# Side-chain changes in a nanobody designed against NIS1

The target is the secreted protein NIS1 from the fungal order Diaporthales, or possibly one domain of it.

Target sequence: MRASSVLTASASLFSLAHARIFGVGVPSTIKPGDTFDLIIEAQNYIQPVTDVAIAVGYSLGGAPAADGLGIFLTAFDLVDESNVPVNYNKSVTLPATAHTGAATFTASLTTLYGARYEPTLVPFSISFTIGNETSTAYVYDGL

Starting nanobody: QVQLVESGGGLVQPGRSLRLSCAASGYIKNILDYAWYRQAPGKQRELVASITIHGSAEYADSVKGRFTISRDNGKNTVYLQMNSLKPEDTAVYYCNVNGRDYWGQGTQVTVSS

Computed backbone of the complex, before any changes:
């Protein structure tokens, strides 16, 4: 049990406990087979938010079909990271079989806004390159 | 980038009403929520009201029952109906989209006899 953080987080963060994901980022170039950090950007927000999950994929060339993610990469449960106004990372691996060239990274965030837990789907879409080395430079999409 | 233009402010006597508008334009992918903030001279900007994409509104305690936030998604516009204005409401009012750090010029509201 992670008892040491629960009371401190509840009490000390009550005025700062509200945050929302406003964007995501990936390296501008990613090498097939590499594991990279998906940056999830979070900032203070006026209401509590329950970030349920984010599912991510990619497509070669431009964006995939509307409401699609292209080729599925992975998904993450985000509930325990909700309401913390600090960027955090999730590890994602690009398949070794991915073809080089221009590509689009896609994400679908499922989140519940406010005290009414209003379910909201938030899409992100980032142009990036599948290439020979994973860059340290990042590209972002956000609200 | 997103551009925000607030309007509708003015000088009014206590107890009167004003209606603020804010038009959002430029590169806007998804407007999930709007908010109104206000800032009096020498004070920090404070939240006044917010409204979600689902139409749920929240208000600061100091304005509950007097102010109403609303939105017109077809016009990318948010409104603030301010009734029973008090001198304490005097401030520059700013709208906000999606909680991001993008701000317009704001619109001045002055409540004075």
């Amino acid at each position: 049990m992670r008892a040491s953080s629960v009371l401190t987080a509840s009490a000390s963060l009550f005025s700062l406990a509200h945050a929302r994901i406003f964007g995501v980022g990936v390296p501008s170039t990613i090498k097939p087979g590499d594991t990279f950090d998906l940056i999830i950007e979070a900032q203070n927000y006026i209401q509590p938010v329950t970030d349920v999950a984010i599912a991510v994929g990619y497509s070669l060339g431009g964006a995939p079909a509307a409401d699609g993610l292209g080729i599925f990469l992975t998904a993450f449960d985000l509930v325990d990271e909700s309401n913390v106004p600090v960027n955090y990372n999730k590890s994602v691996t690009l398949p070794a079989t991915a073809h080089t060239g221009a590509a689009t990274f896609t994400a679908s965030l499922t989140t519940l806004y406010g005290a009414r837990y209003e379910p909201t789907l938030v899409p992100f879409s980032i142009s990036f390159t599948i290439g020979n080395e994973t860059s340290t430079a990042y590209v972002y999409d956000g609200l | 980038q997103v551009q925000l233009v607030e309007s509708g402010g003015g000088l009014v006597q206590p107890g009167r009403s004003l209606r603020l508008s804010c038009a959002a334009s430029g590169y806007i992918k998804n407007i999930l929520d709007y908010a109104w903030y206000r800032q009096a001279p020498g004070k920090q900007r404070e939240l006044v009201a917010s409204i979600t994409i689902h139409g749920s509104a929240e208000y600061a305690d100091s304005v509950k029952g007097r102010f109403t936030i609303s939105r017109d998604n077809g016009k990318n516009t948010v409104y603030l109906q301010m009734n029973s204005l008090k001198p304490e409401d005097t401030a520059v009012y700013y709208c906000n989209v999606n909680g991001r750090d993008y701000w317009g010029q704001g619109t001045q509201v002055t409540v004075s006899s």

The site spans strands and loops of the target, mixing charged residues (Arg20, Arg116, Glu118, Asp141) with aromatic and aliphatic ones (Phe22, Tyr45, Ile46, Tyr113, Val122, Leu143). Numbering is sequential along each chain and follows no antibody scheme.

All structures and binding effects here are computed, not measured. Each candidate adds nanobody mutations to the baseline, the best design so far.

## Lys29 to Asp, Leu32 to Phe

Carrying these CDR1 mutations, the binder is predicted to bind far more weakly than the baseline. Lys29 forms a salt bridge with target Asp141, which aspartate would probably repel. Leu32 rests against target Tyr113, Val122 and Leu143, where a ring may fit poorly. No reliable pose is available to test either idea.

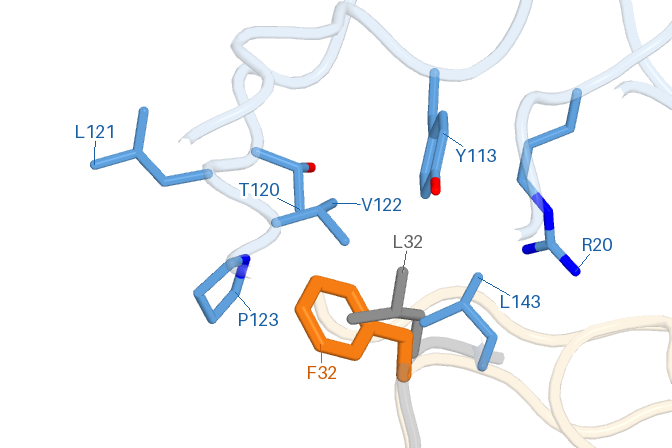
Leu32 to Phe, laid onto the baseline pose near target Tyr113, Val122 and Leu143, with the old side chain gray, the new orange and target residues blue. Each close-up shows one of several predicted models, with close polar atoms joined by dashes; the discussion ignores those that don't recur across predictions.

## Lys29 to Arg, Ser56 to Lys

This pair is predicted to underperform the baseline. Arginine preserves the charge facing target Asp141, and lysine could in principle replace the hydrogen bond from CDR2's Ser56 to target Glu118. The candidate's placement is uncertain, so contacts cannot explain the loss.

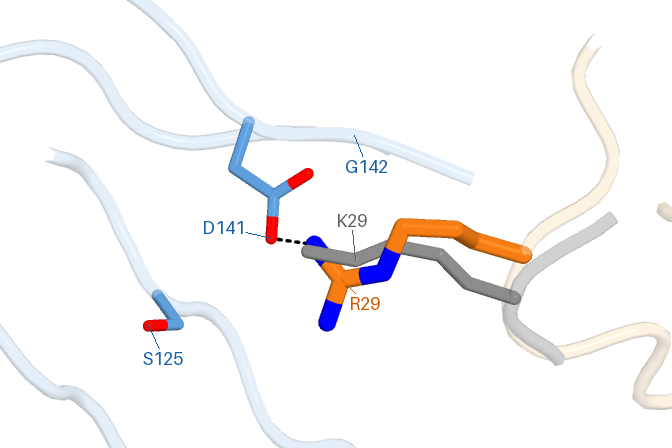
Lys29 to Arg beside target Ser125, Asp141 and Gly142.

## Leu32 to Thr, Ser56 to Thr

The modelled complex with these threonines is less tight than the baseline, and its geometry is unsettled. Smaller and more polar than leucine, Thr32 may cover the target's hydrophobic patch poorly, while branching at 56 could disturb the bond to target Glu118.

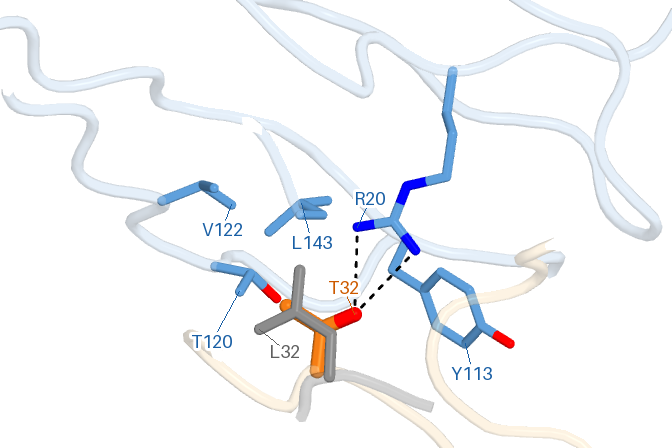
Leu32 to Thr near target Tyr113, Val122 and Leu143.

## Asn30 to Tyr, Asp33 to Phe

The predicted consequence of these CDR1 mutations is a large loss, with no dependable pose. Asn30 only grazes the target, but Asp33 forms a salt bridge with target Arg20 and both hydrogen-bonds to and lies against target Tyr45. Phenylalanine cannot supply those polar interactions.

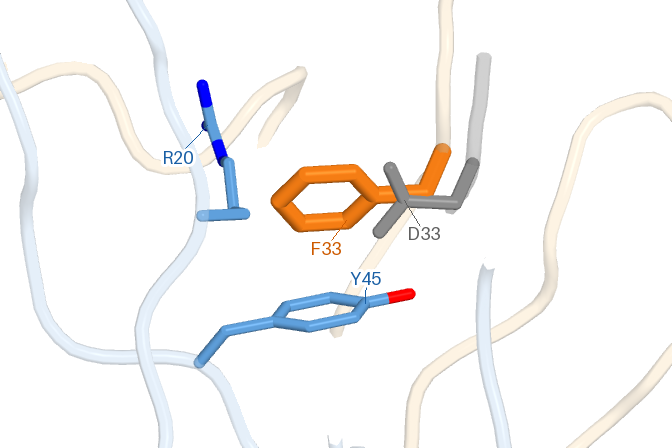
Asp33 to Phe beside target Arg20 and Tyr45.

## Asp33 to Met, Glu58 to Asn

With these mutations, predicted binding is severely impaired, and the binder cannot be placed reliably. Glu58 in CDR2 makes only glancing contact with target Gln47, so losing the Asp33 carboxylate is the likelier cause. The starting design remains the baseline.

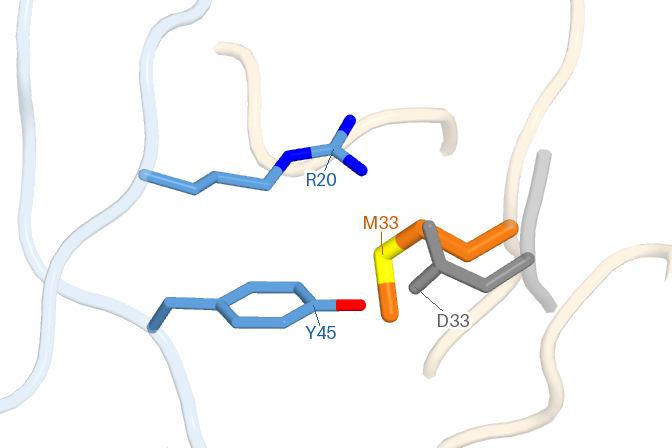
Asp33 to Met beside target Arg20 and Tyr45.

## Ser50 to Trp, Gly99 to Met

This candidate outperforms the baseline in predicted binding and replaces it. In CDR2, Ser50 touches target Ile46, whereas tryptophan also reaches Gln47. In CDR3, Met99 keeps glycine's backbone hydrogen bond to target Gln43 and adds packing against target Tyr45 and Ile46. Burying more of this loop plausibly helps, though the pose also shifts and neither mutation is tested alone.

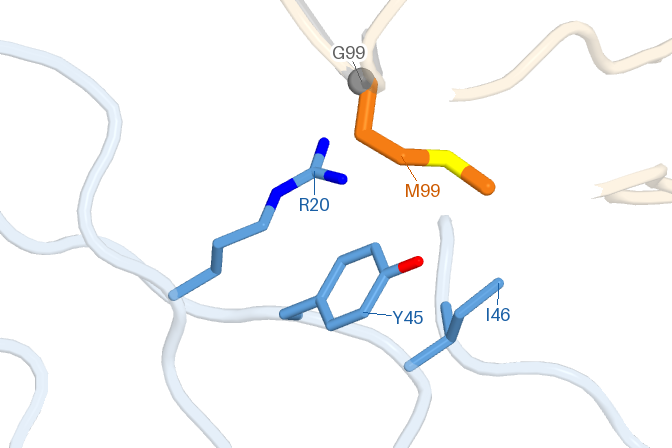
Gly99 to Met near target Arg20, Tyr45 and Ile46, with the earlier binder laid onto the candidate's pose.

## His54 to Tyr, Ser56 to Arg

The complex with these CDR2 mutations is computed to be tighter and becomes the baseline. Tyr54 keeps histidine's contact with target Glu118 and its hydrogen bond to the Pro119 backbone, trading a bond to target Thr120 for packing against Pro119.

Arg56 turns serine's hydrogen bond with target Glu118 into a salt bridge, bonds to target Gln47 and lies along target Arg116. Together, the gains apparently outweigh repulsion between the arginines.

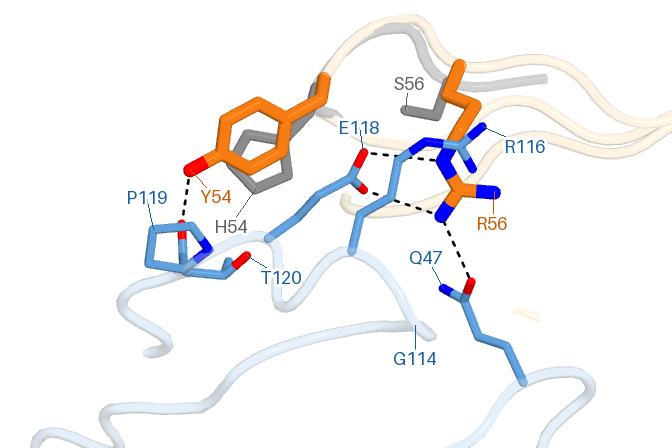
His54 to Tyr and Ser56 to Arg among target Gln47, Arg116, Glu118 and Pro119.

## Tyr54 to Gly, Asn98 to Tyr

These mutations bring a large predicted loss and leave the pose in doubt. Glycine removes the ring covering target Glu118 and Pro119. Asn98 in CDR3 contacts target Leu143 and bonds through its backbone to target Arg20, an arrangement that a bulky tyrosine might disrupt.

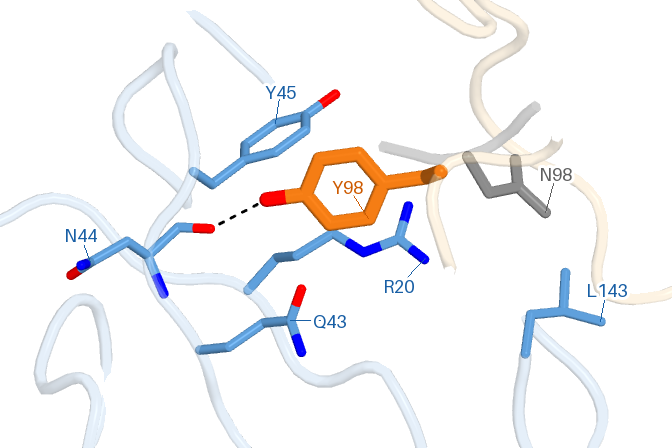
Asn98 to Tyr near target Arg20, Gln43, Tyr45 and Leu143.

## Asn30 to Tyr, Asp33 to Thr

Carrying this pair, the binder is expected to bind far more weakly, and no trustworthy pose emerges. In the current baseline, Asn30 touches target Pro123 and hydrogen-bonds to its backbone, so replacing it may matter. Threonine at 33 is polar but lacks the charge to pair with target Arg20.

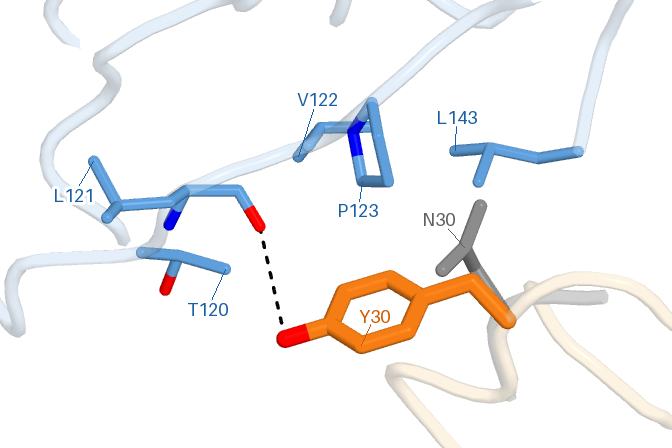
Asn30 to Tyr near target Val122, Pro123 and Leu143.

## Tyr54 to Lys, Arg100 to Asn

This candidate falls far below the baseline in predicted binding. Lys54 merely brushes target Pro119, losing tyrosine's packing and hydrogen bond. Arg100 in CDR3 lies against target Phe22 and bonds to the Leu143 backbone, whereas the shorter asparagine scarcely reaches Leu143. Elsewhere, Leu32 exchanges target Tyr113 for Val122, and Trp50 loses target Gln47.

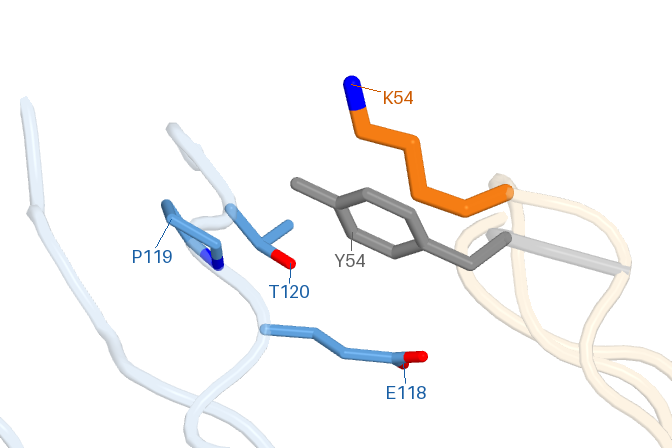
Tyr54 to Lys beside target Glu118, Pro119 and Thr120.

## Asn30 to Met, Ala57 to Thr

The modelled complex is tighter with these mutations, and both enter the baseline. Met30 gives up asparagine's contacts with target Pro123 to lie against target Val122, a suitable nonpolar partner. Position 57 in CDR2 has no lasting target contact before or after, so methionine is the likelier contributor, though this is unproven. Meanwhile, Lys29 moves its packing from target Asp141 to Phe124, and Arg56 loses its bond to target Gln47.

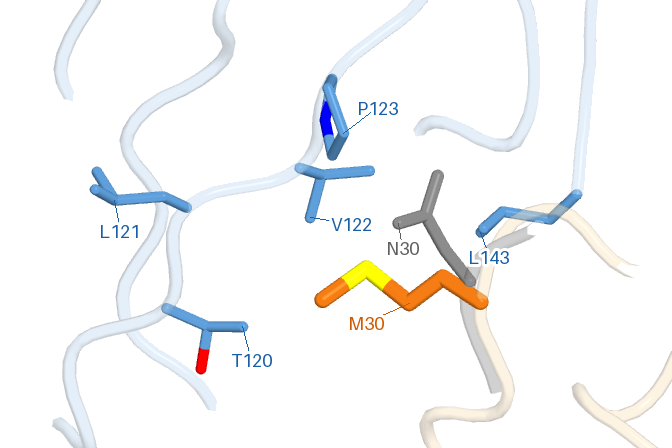
Asn30 to Met near target Val122, Pro123 and Leu143.

## Tyr54 to Asn, Arg56 to Glu

The computed result of this pair is a large loss. Asn54 still touches target Glu118 but loses Pro119. Glu56 forms a salt bridge with target Arg116 in place of Glu118 and bonds to target Gln47. Although Trp50 gains target Tyr45, Lys29 leaves target Phe124, and Met99 and Arg100 lose their bonds to target Gln43. An attractive local charge pair apparently cannot offset these wider losses.

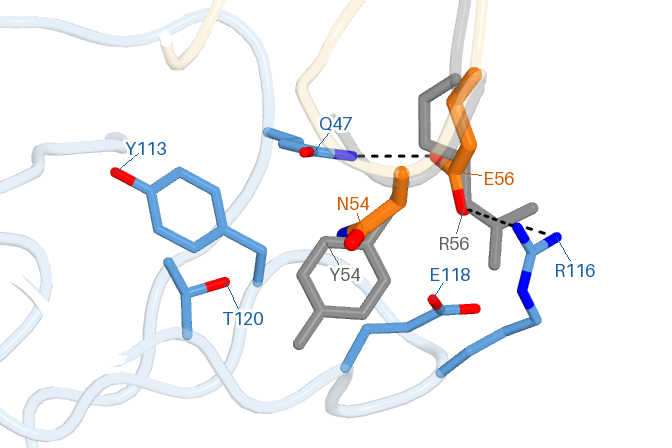
Tyr54 to Asn and Arg56 to Glu near target Gln47, Arg116 and Glu118, with the earlier binder laid onto the candidate's pose.

## Thr52 to Leu, Ile53 to Met

With these CDR2 mutations, predicted binding is greatly impaired. Both original residues only skim the target in the baseline. Leu52 reaches target Tyr113, Met53 finds no stable partner, and Tyr54 gains a bond to target Thr120. However, Arg56 stops packing against target Arg116 and Glu118, suggesting that the mutations unsettle their own loop.

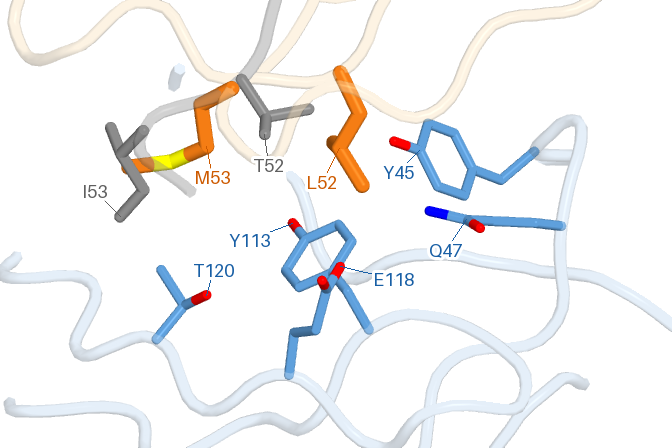
Thr52 to Leu and Ile53 to Met near target Gln47, Tyr113, Glu118 and Thr120.

## Trp50 to Lys, Arg100 to Leu

This pair is predicted to underperform the baseline by a wide margin, with no well-defined pose. Lysine puts a charge where tryptophan covers target Ile46 and Gln47. Leucine might still touch target Phe22, but its side chain cannot hydrogen-bond to target Gln43 or Leu143, the polar partners of Arg100.

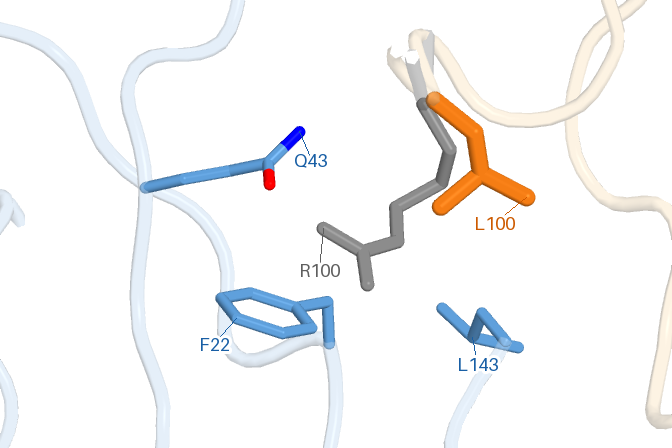
Arg100 to Leu, laid onto the baseline pose near target Phe22, Gln43 and Leu143.

## Tyr54 to Phe, Arg56 to Ser

The complex with these mutations is predicted to be less tight than the baseline. Phe54, lacking the hydroxyl, stays against target Glu118 but loses the hydrogen bond and packing at Pro119. Ser56 hardly reaches the target and forfeits the salt bridge. Trp50 gains target Tyr45, while Lys29 loses target Phe124. Either mutation could account for the decline.

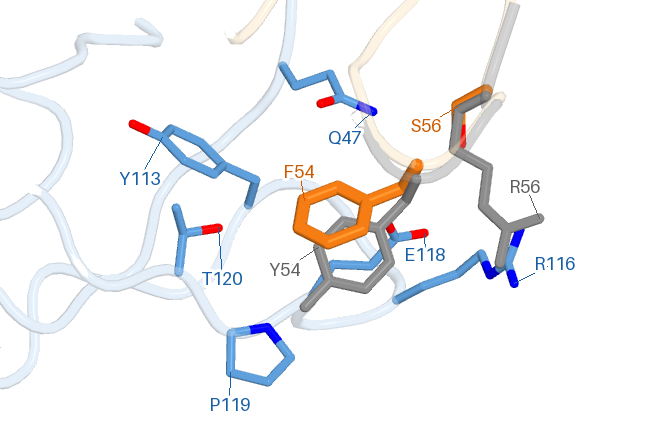
Tyr54 to Phe and Arg56 to Ser near target Gln47, Arg116, Glu118 and Pro119.

## The resulting design and what the target favors

The best design carries Asn30 to Met, Ser50 to Trp, His54 to Tyr, Ser56 to Arg, Ala57 to Thr and Gly99 to Met. Its predicted binding is far better than the starting design's, and its interface is modelled with confidence.

Final sequence: QVQLVESGGGLVQPGRSLRLSCAASGYIKMILDYAWYRQAPGKQRELVAWITIYGRTEYADSVKGRFTISRDNGKNTVYLQMNSLKPEDTAVYYCNVNMRDYWGQGTQVTVSS

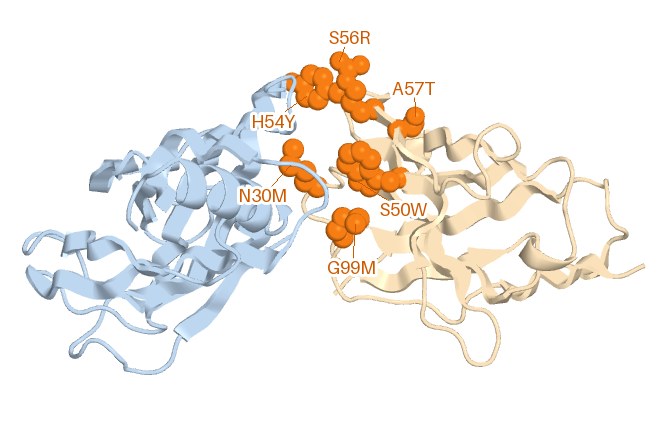
The whole final complex, with the target pale blue, the binder pale orange and side chains that differ from the start as orange spheres.

Because mutations come in pairs, preferences at single positions are inferences. In CDR1, the predictions favor aspartate at 33 facing target Arg20 and Tyr45, lysine at 29 facing target Asp141, and nonpolar side chains at 30 and 32 over target Val122, Tyr113 and Leu143.

In CDR2, they favor tryptophan at 50 against target Ile46 and Gln47, tyrosine at 54 bonding to the target's Pro119 backbone, and arginine at 56 pairing with target Glu118. In CDR3, they favor keeping Asn98 beside target Arg20, with methionine at 99 over target Tyr45 and arginine at 100 spanning target Phe22, Gln43 and Leu143.

The predictions argue against neutralizing binder position 33, replacing Tyr54 or Arg100, or introducing longer side chains at 52 and 53 together. They favor added packing that leaves the salt bridges to target Arg20, Glu118 and Asp141, and the contacts around them, largely intact.